# A nanobody against an acidic helical face of a DinB-like protein

A protein surface that mixes carboxylates with aliphatic side chains poses a double problem. A partner must cover the nonpolar patches, yet every acid it buries loses water and needs a hydrogen bond or countercharge in exchange. The helical site considered here, on a DinB-like domain-containing protein from Flavobacteriales, is such a surface.

Target sequence: MITKPTELNTSKYFAGYVNLAKGGALIESLEDACEEALVVYQKVSEEQAEFAYADGKWTVKQLVQHVIDTERVFGYRALSIARGDQQNLCGFEEDAFASNDHASLRSWEDIIREYVIVRESTIALFDSFAEAVLDNAGTANGVGFTPRVLGWVLSGHDTHHLNVLKERYLINF

Starting nanobody: DVQLQASGGGSVQAGGSLRLSCVASQNVSSFFLMGWYRQVPGSQRERVALISSVGIRYAGSVEGRFTISRDNAKNSIYLQMNNLKPEDSAVYYCRALRFGYYWGQGTQVTVSS

Backbone model:
Amino acid sequence: MITKPTELNTSKYFAGYVNLAKGGALIESLEDACEEALVVYQKVSEEQAEFAYADGKWTVKQLVQHVIDTERVFGYRALSIARGDQQNLCGFEEDAFASNDHASLRSWEDIIREYVIVRESTIALFDSFAEAVLDNAGTANGVGFTPRVLGWVLSGHDTHHLNVLKERYLINF
Amino acid sequence: DVQLQASGGGSVQAGGSLRLSCVASQNVSSFFLMGWYRQVPGSQRERVALISSVGIRYAGSVEGRFTISRDNAKNSIYLQMNNLKPEDSAVYYCRALRFGYYWGQGTQVTVSS
Repeated sequence: MITKPTELNTSKYFAGYVNLAKGGALIESLEDACEEALVVYQKVSEEQAEFAYADGKWTVKQLVQHVIDTERVFGYRALSIARGDQQNLCGFEEDAFASNDHASLRSWEDIIREYVIVRESTIALFDSFAEAVLDNAGTANGVGFTPRVLGWVLSGHDTHHLNVLKERYLINF
Repeated sequence: DVQLQASGGGSVQAGGSLRLSCVASQNVSSFFLMGWYRQVPGSQRERVALISSVGIRYAGSVEGRFTISRDNAKNSIYLQMNNLKPEDSAVYYCRALRFGYYWGQGTQVTVSS
């Protein structure tokens, strides 16, 4: 059972995602966040998935691809830190990734399928971690993390972007 | 593609029992998440029971009364529903996640007071 960290050895920005995450056990929290997101995603039509609520904002497809990309990057950080890597791991440019994801060339259902595949991989990764490595201290983009913190950030990041979809993109299901 | 076939719904008096079945077109042991959901008209689907990598979970409203199980030889999951209440009346759906998401057709459960 992977509980929330008692001490958040990370920035206030990422601590916000940990606090937003629901539940008391990480694997269940990731499963529940995935299921909550899918309830919303499956109500979005292909046309709605191309929608951006203002100029310069991501389409729904780009927003969900960002969730997927972040999960892959943070999964790598969790893996590396759990394996004892001491280097300062690279950051990534979210807007550049979104501009180059070519999400408009993909069907909405294909993007949702990728979301589920990546979540399953993330859960398998965190389930594989021994208790002893969950609190290994590491650094990414100048910010401190542990595998435990990264897992809970991922769950809270889902909830955050699901709220953005509901509040800004007017997807009320 | 995965297909799910739910059955076993019906009408019963309060305090009665029903057993729902969901047959998958693929091996159910390969699914990442499998579960039962229910929906009352005008409401969102709610999760009733889940089989996941870390175990079995139930909604609080059904815990102790409902039991989810898996039969790998028959590619099926089941929901044994005991001590049924009128509040359990809903359309019940099975769902599976593995490289995507799949829903079965609903089966109606009606519990009379």

Residues are numbered sequentially along each chain, without an antibody numbering scheme. All structures and binding effects are model predictions, and experiments might show otherwise. Each design is made from, and compared with, the working design, meaning the best one so far.

## CDR1 and CDR3 across the helices

The mutation F32N, in CDR1, is predicted to diminish binding sharply. The original ring lies against the target's E120 and I123, whereas the asparagine variant cannot be docked reliably. A small amide is probably a poor substitute for a broad nonpolar surface, and F32 stays.

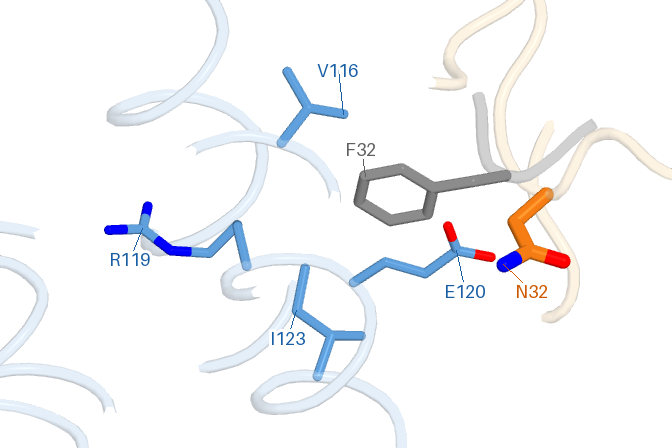
F32N, overlaid on the earlier pose near target V116, R119, E120 and I123, with the old side chain gray, the new one orange and target residues blue. These views use one predicted model apiece and draw its polar contacts as dashes; some don't hold up in repeat predictions, and the text doesn't count them.

L97W, in CDR3, scores far below the working design. Leucine meets the target's L38 and V116, an aliphatic match, but with tryptophan the model finds no convincing arrangement. The indole may simply be too large, and the mutation is dropped.

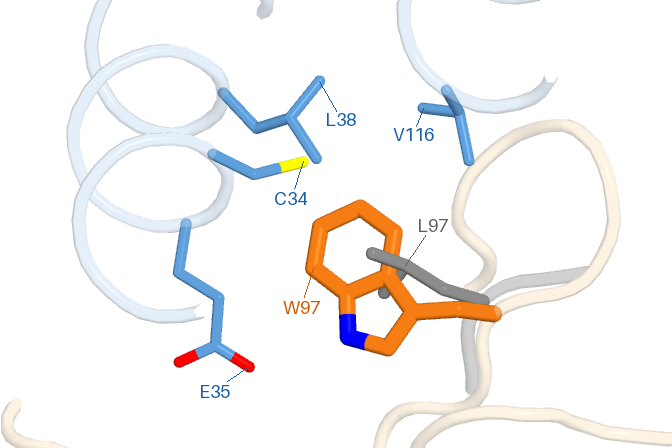
L97W, overlaid on the earlier pose near target C34, E35, L38 and V116.

A design combining L33F in CDR1 with R95N in CDR3 underperforms in silico. The binder's L33 rests on target E31 and E35, and its R95 on target L38. The variant's placement is uncertain, and this design alone cannot divide the blame. Neither mutation is kept.

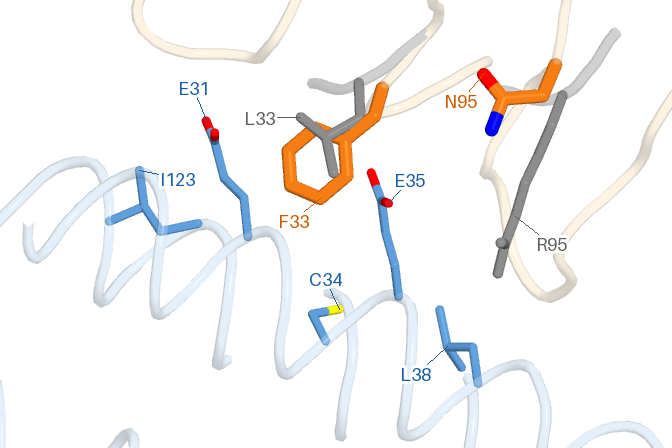
L33F and R95N, with target E31, C34, E35, L38 and I123.

On its own, L33F is strongly disfavored by the calculation. Again no dependable complex emerges, perhaps because a rigid ring fits badly against the target's E31 and E35. This mutation is thus enough to do harm, and L33 remains.

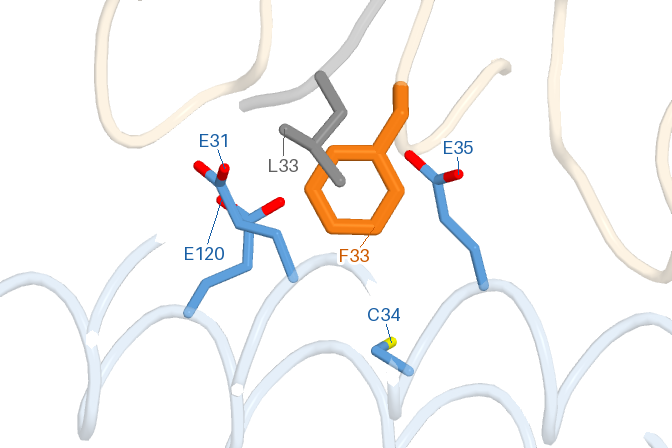
L33F, with target E31, C34, E35 and E120.

R98N, in CDR3, is predicted to weaken binding. Arginine lies along target E120 and forms a salt bridge with it, while the short, neutral asparagine only grazes target V116. The binder's F32 gains V116, but its L33 leaves target E35 and its framework Q44 stops resting on target F173. The missing ion pair is a likely cause, and R98 is retained.

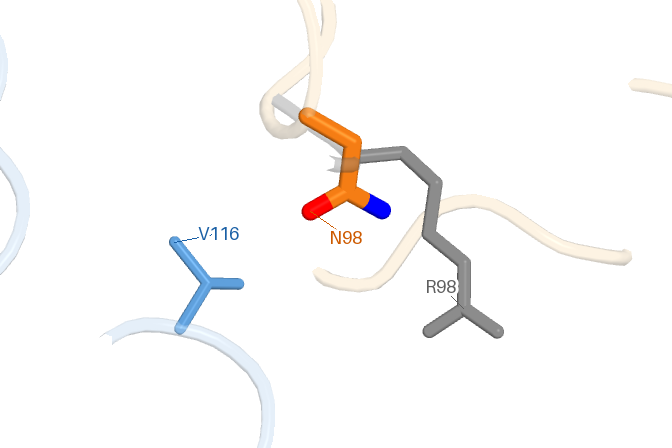
R98N near target V116, with the old binder overlaid on the new pose.

## CDR2 and the acids of the target

Together, S53H and R57S score well below the working design. In CDR2, S53 only brushes target I27, E31 and I123, while R57 lies on target E28 and pairs with E31 and D32. The variant has no trustworthy pose. Lost charge is a plausible reason, though the larger histidine could contribute, and both mutations are set aside.

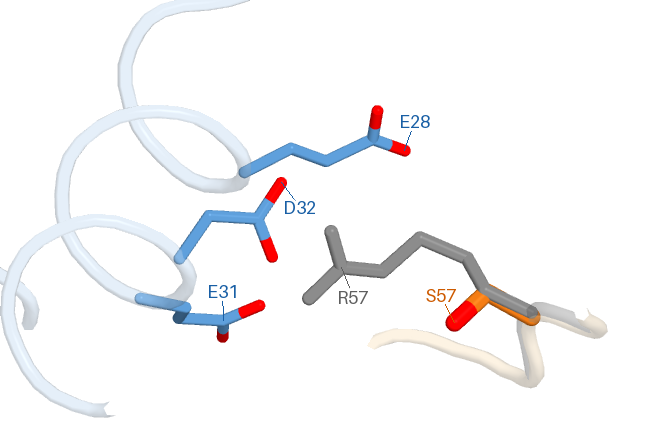
R57S, overlaid on the earlier pose near target E28, E31 and D32.

The calculation disfavors L50M, also in CDR2. Leucine makes only glancing contact with target E35, yet methionine leaves the docking uncertain. So faint a contact does not explain the result. L50 stays.

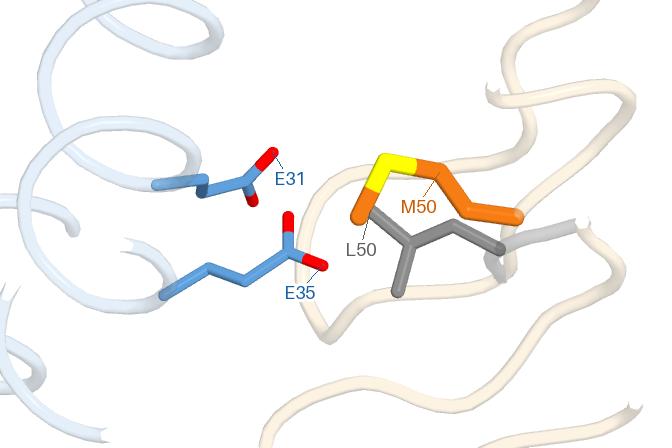
L50M, with target E31 and E35.

G55T is predicted to boost binding substantially. Glycine has no steady contact, whereas threonine sits against target I27 and E31 and hydrogen-bonds to E31. With both a methyl and a hydroxyl, it seems well suited to a spot where an isoleucine adjoins an acid.

The pose also shifts. The binder's F32 picks up target E31 and C34, and its V54 reaches I123, while its Q44 and Y101 lose their packing on target F173 and I112, respectively. The benefit may come partly from this reseating. G55T enters the working design.

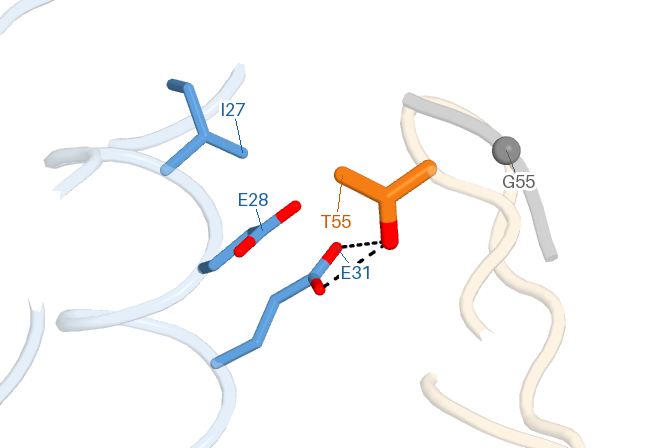
G55T, with target I27, E28 and E31.

## Arginine and the carboxylates

In this background, L33R underperforms badly in silico. Where leucine rested on target E31 and E35, arginine contacts E31 and C34, hydrogen-bonds to the E31 backbone and forms a salt bridge with E120. However, the neighboring binder residue F32 loses target E31, C34 and I123. The new ion pair apparently fails to pay for that lost packing, and the mutation is not kept.

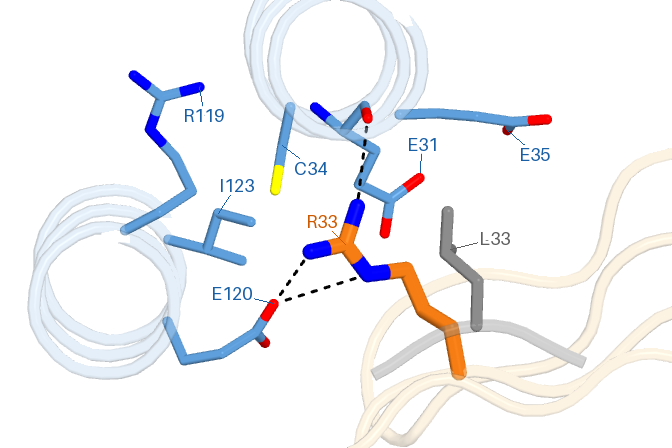
L33R, with target E31, C34, E35, R119, E120 and I123.

R57N is predicted to weaken binding greatly. Asparagine has neither the reach nor the charge with which arginine engages target E28, E31 and D32, which may be why the model cannot settle on a complex. R57 remains.

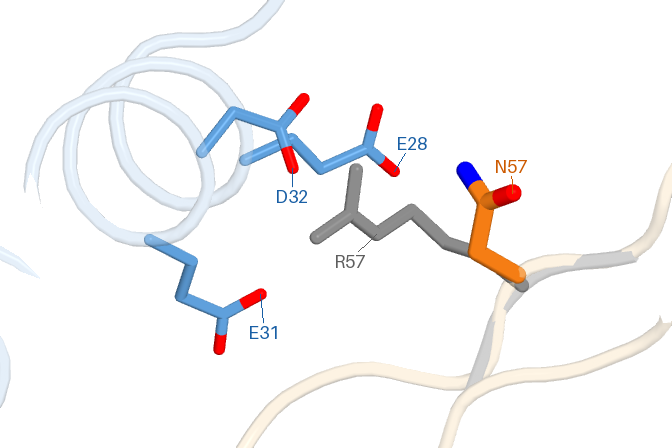
R57N, overlaid on the earlier pose near target E28, E31 and D32.

## CDR3 along the helix bearing L38 and Q42

The design with L97V and G100R outperforms the working design in silico. In the shifted pose, the binder's L97 touches target E35 and L38, and valine keeps only E35. At position 100, arginine lies against target Q42, which glycine scarcely reached. A smaller residue at 97 may ease the fit, or the arginine may add useful surface and charge, but neither is tested alone. Both are carried forward.

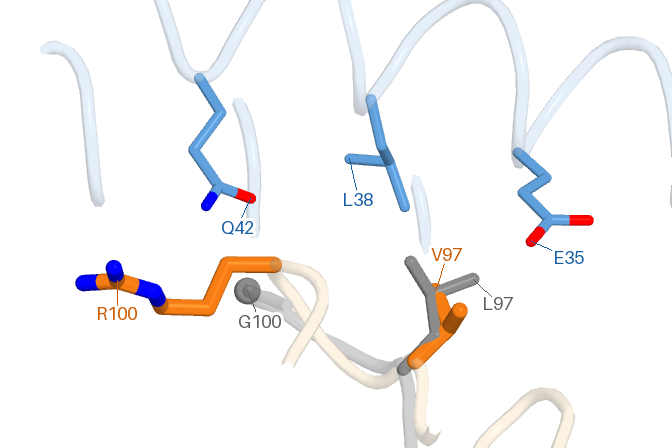
L97V and G100R, with target E35, L38 and Q42.

Y101L is predicted to strengthen binding. Leucine preserves the tyrosine's contacts with target V39 and Q42, along with the backbone hydrogen bond to Q42, and adds target L38. A branched aliphatic group probably nests better against this leucine and valine. The binder's R100 no longer rests on Q42, so that contact appears dispensable. L101 joins the working design.

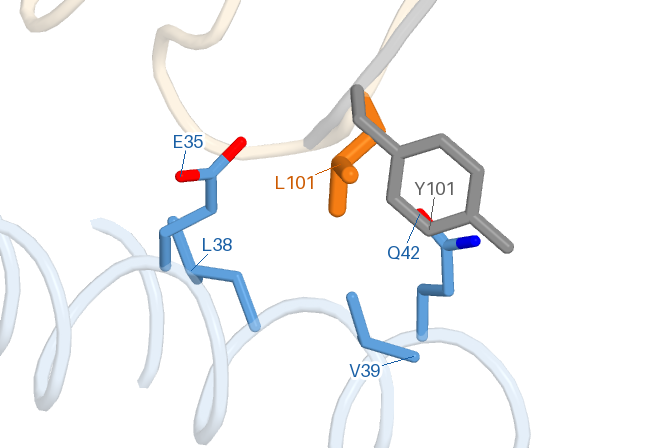
Y101L, with target E35, L38, V39 and Q42.

## Charged and aromatic contacts across the loops

With the altered CDR3 in place, R57N scores far below the working design. This time there is a pose to inspect: asparagine just skims target E28, and the arginine's salt bridges to E31 and D32 are gone. The binder's F32 also loses target R119. This supports a need for a long cation at 57, and arginine stays.

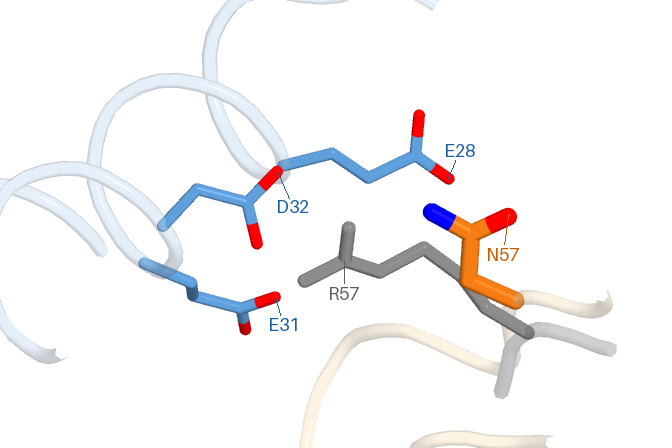
R57N, with target E28, E31 and D32.

F99Y, in CDR3, leaves predicted binding essentially unchanged. Either ring covers target R113, V116 and I117, and the added hydroxyl finds no evident partner. The working design keeps phenylalanine.

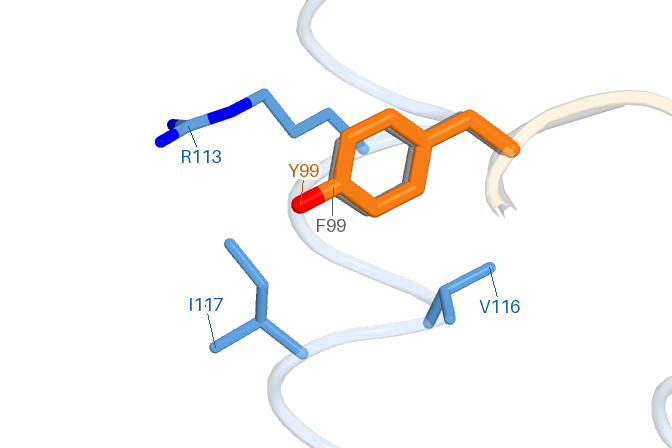
F99Y, with target R113, V116 and I117.

L33R now scores about level with the working design. Replacing leucine's packing on target E31 and E35, arginine rests on E31 and forms salt bridges with E31, D32 and E35. Meanwhile, the binder's framework R47 loses its bridge to E35, and its R57 loses the one to E31. The arginines seem to compete for the same acids, leaving no net gain. The contrast with the earlier L33R design shows that background matters. L33 is retained.

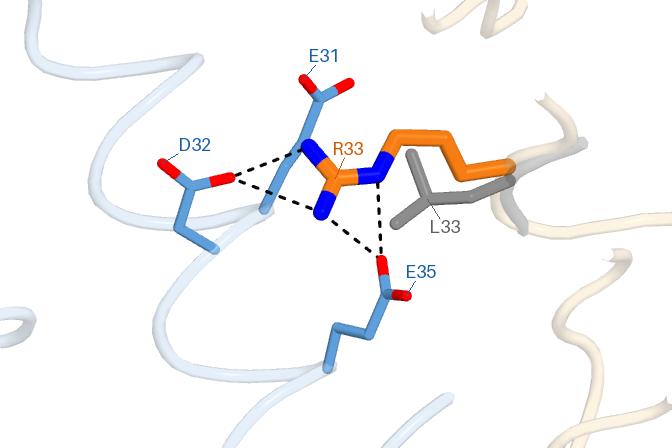
L33R, with target E31, D32 and E35.

The pair F32I and R98K is predicted to diminish binding. The binder's F32 by now spans target E31, C34, V116, R119, E120 and I123, of which isoleucine holds only E120 and I123. Lysine, though still positive, loses the arginine's bridge to target E120 and only brushes L38 and V116. The binder's L33 also leaves target E31 and E35, and its V54 leaves I123. Either mutation could be responsible, and neither is adopted.

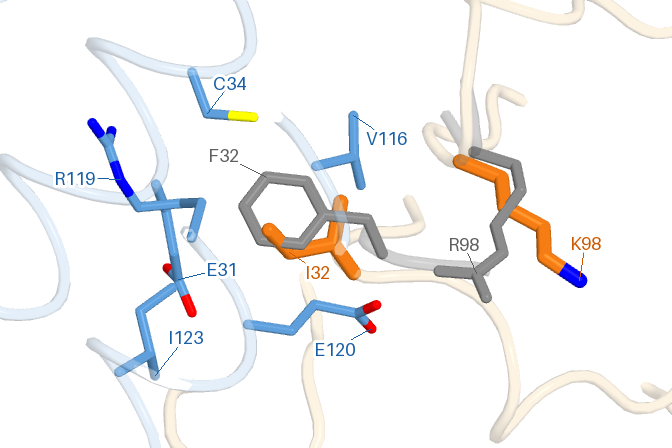
F32I and R98K, with target E31, C34, V116, R119, E120 and I123.

## The assembled interface

The best design carries G55T, L97V, G100R and Y101L. It scores far above the starting nanobody, and its interface is modelled with confidence.

Its sequence: DVQLQASGGGSVQAGGSLRLSCVASQNVSSFFLMGWYRQVPGSQRERVALISSVTIRYAGSVEGRFTISRDNAKNSIYLQMNNLKPEDSAVYYCRAVRFRLYWGQGTQVTVSS

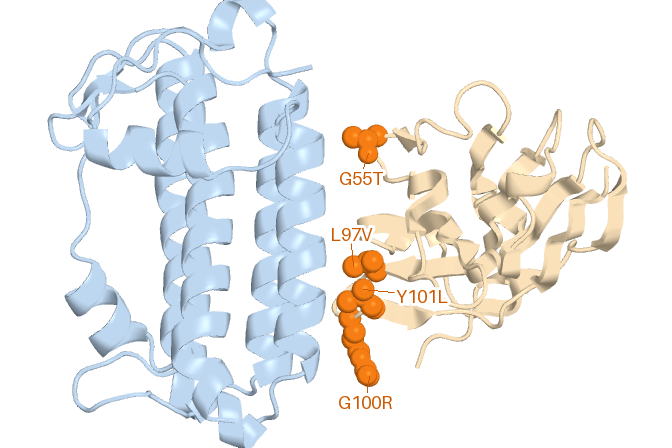
The final complex, with the target pale blue, the binder pale orange and side chains that differ from the start as orange spheres.

On the target's acidic side, the predictions favor arginine at binder position 57 for E31 and D32, and at 98 for E120. Threonine at 55 serves both I27 and E31 of the target. The binder's Y37, R47, S52 and R95 supply further polar contacts in the model, though none is varied alone.

For packing, the predictions favor phenylalanine at binder position 32, spanning the helices, and leucine at 101, against target L38, V39 and Q42. Phenylalanine or tyrosine at 99 suits the target patch around V116 and I117. Compact aliphatic residues fit at 33 and 97, with V97 supported only in company with R100.

The calculation argues against asparagine at binder positions 32, 57 and 98, phenylalanine at 33, tryptophan at 97 and methionine at 50. It also gives no reward for extra positive charge that displaces existing packing or competes for acids already paired.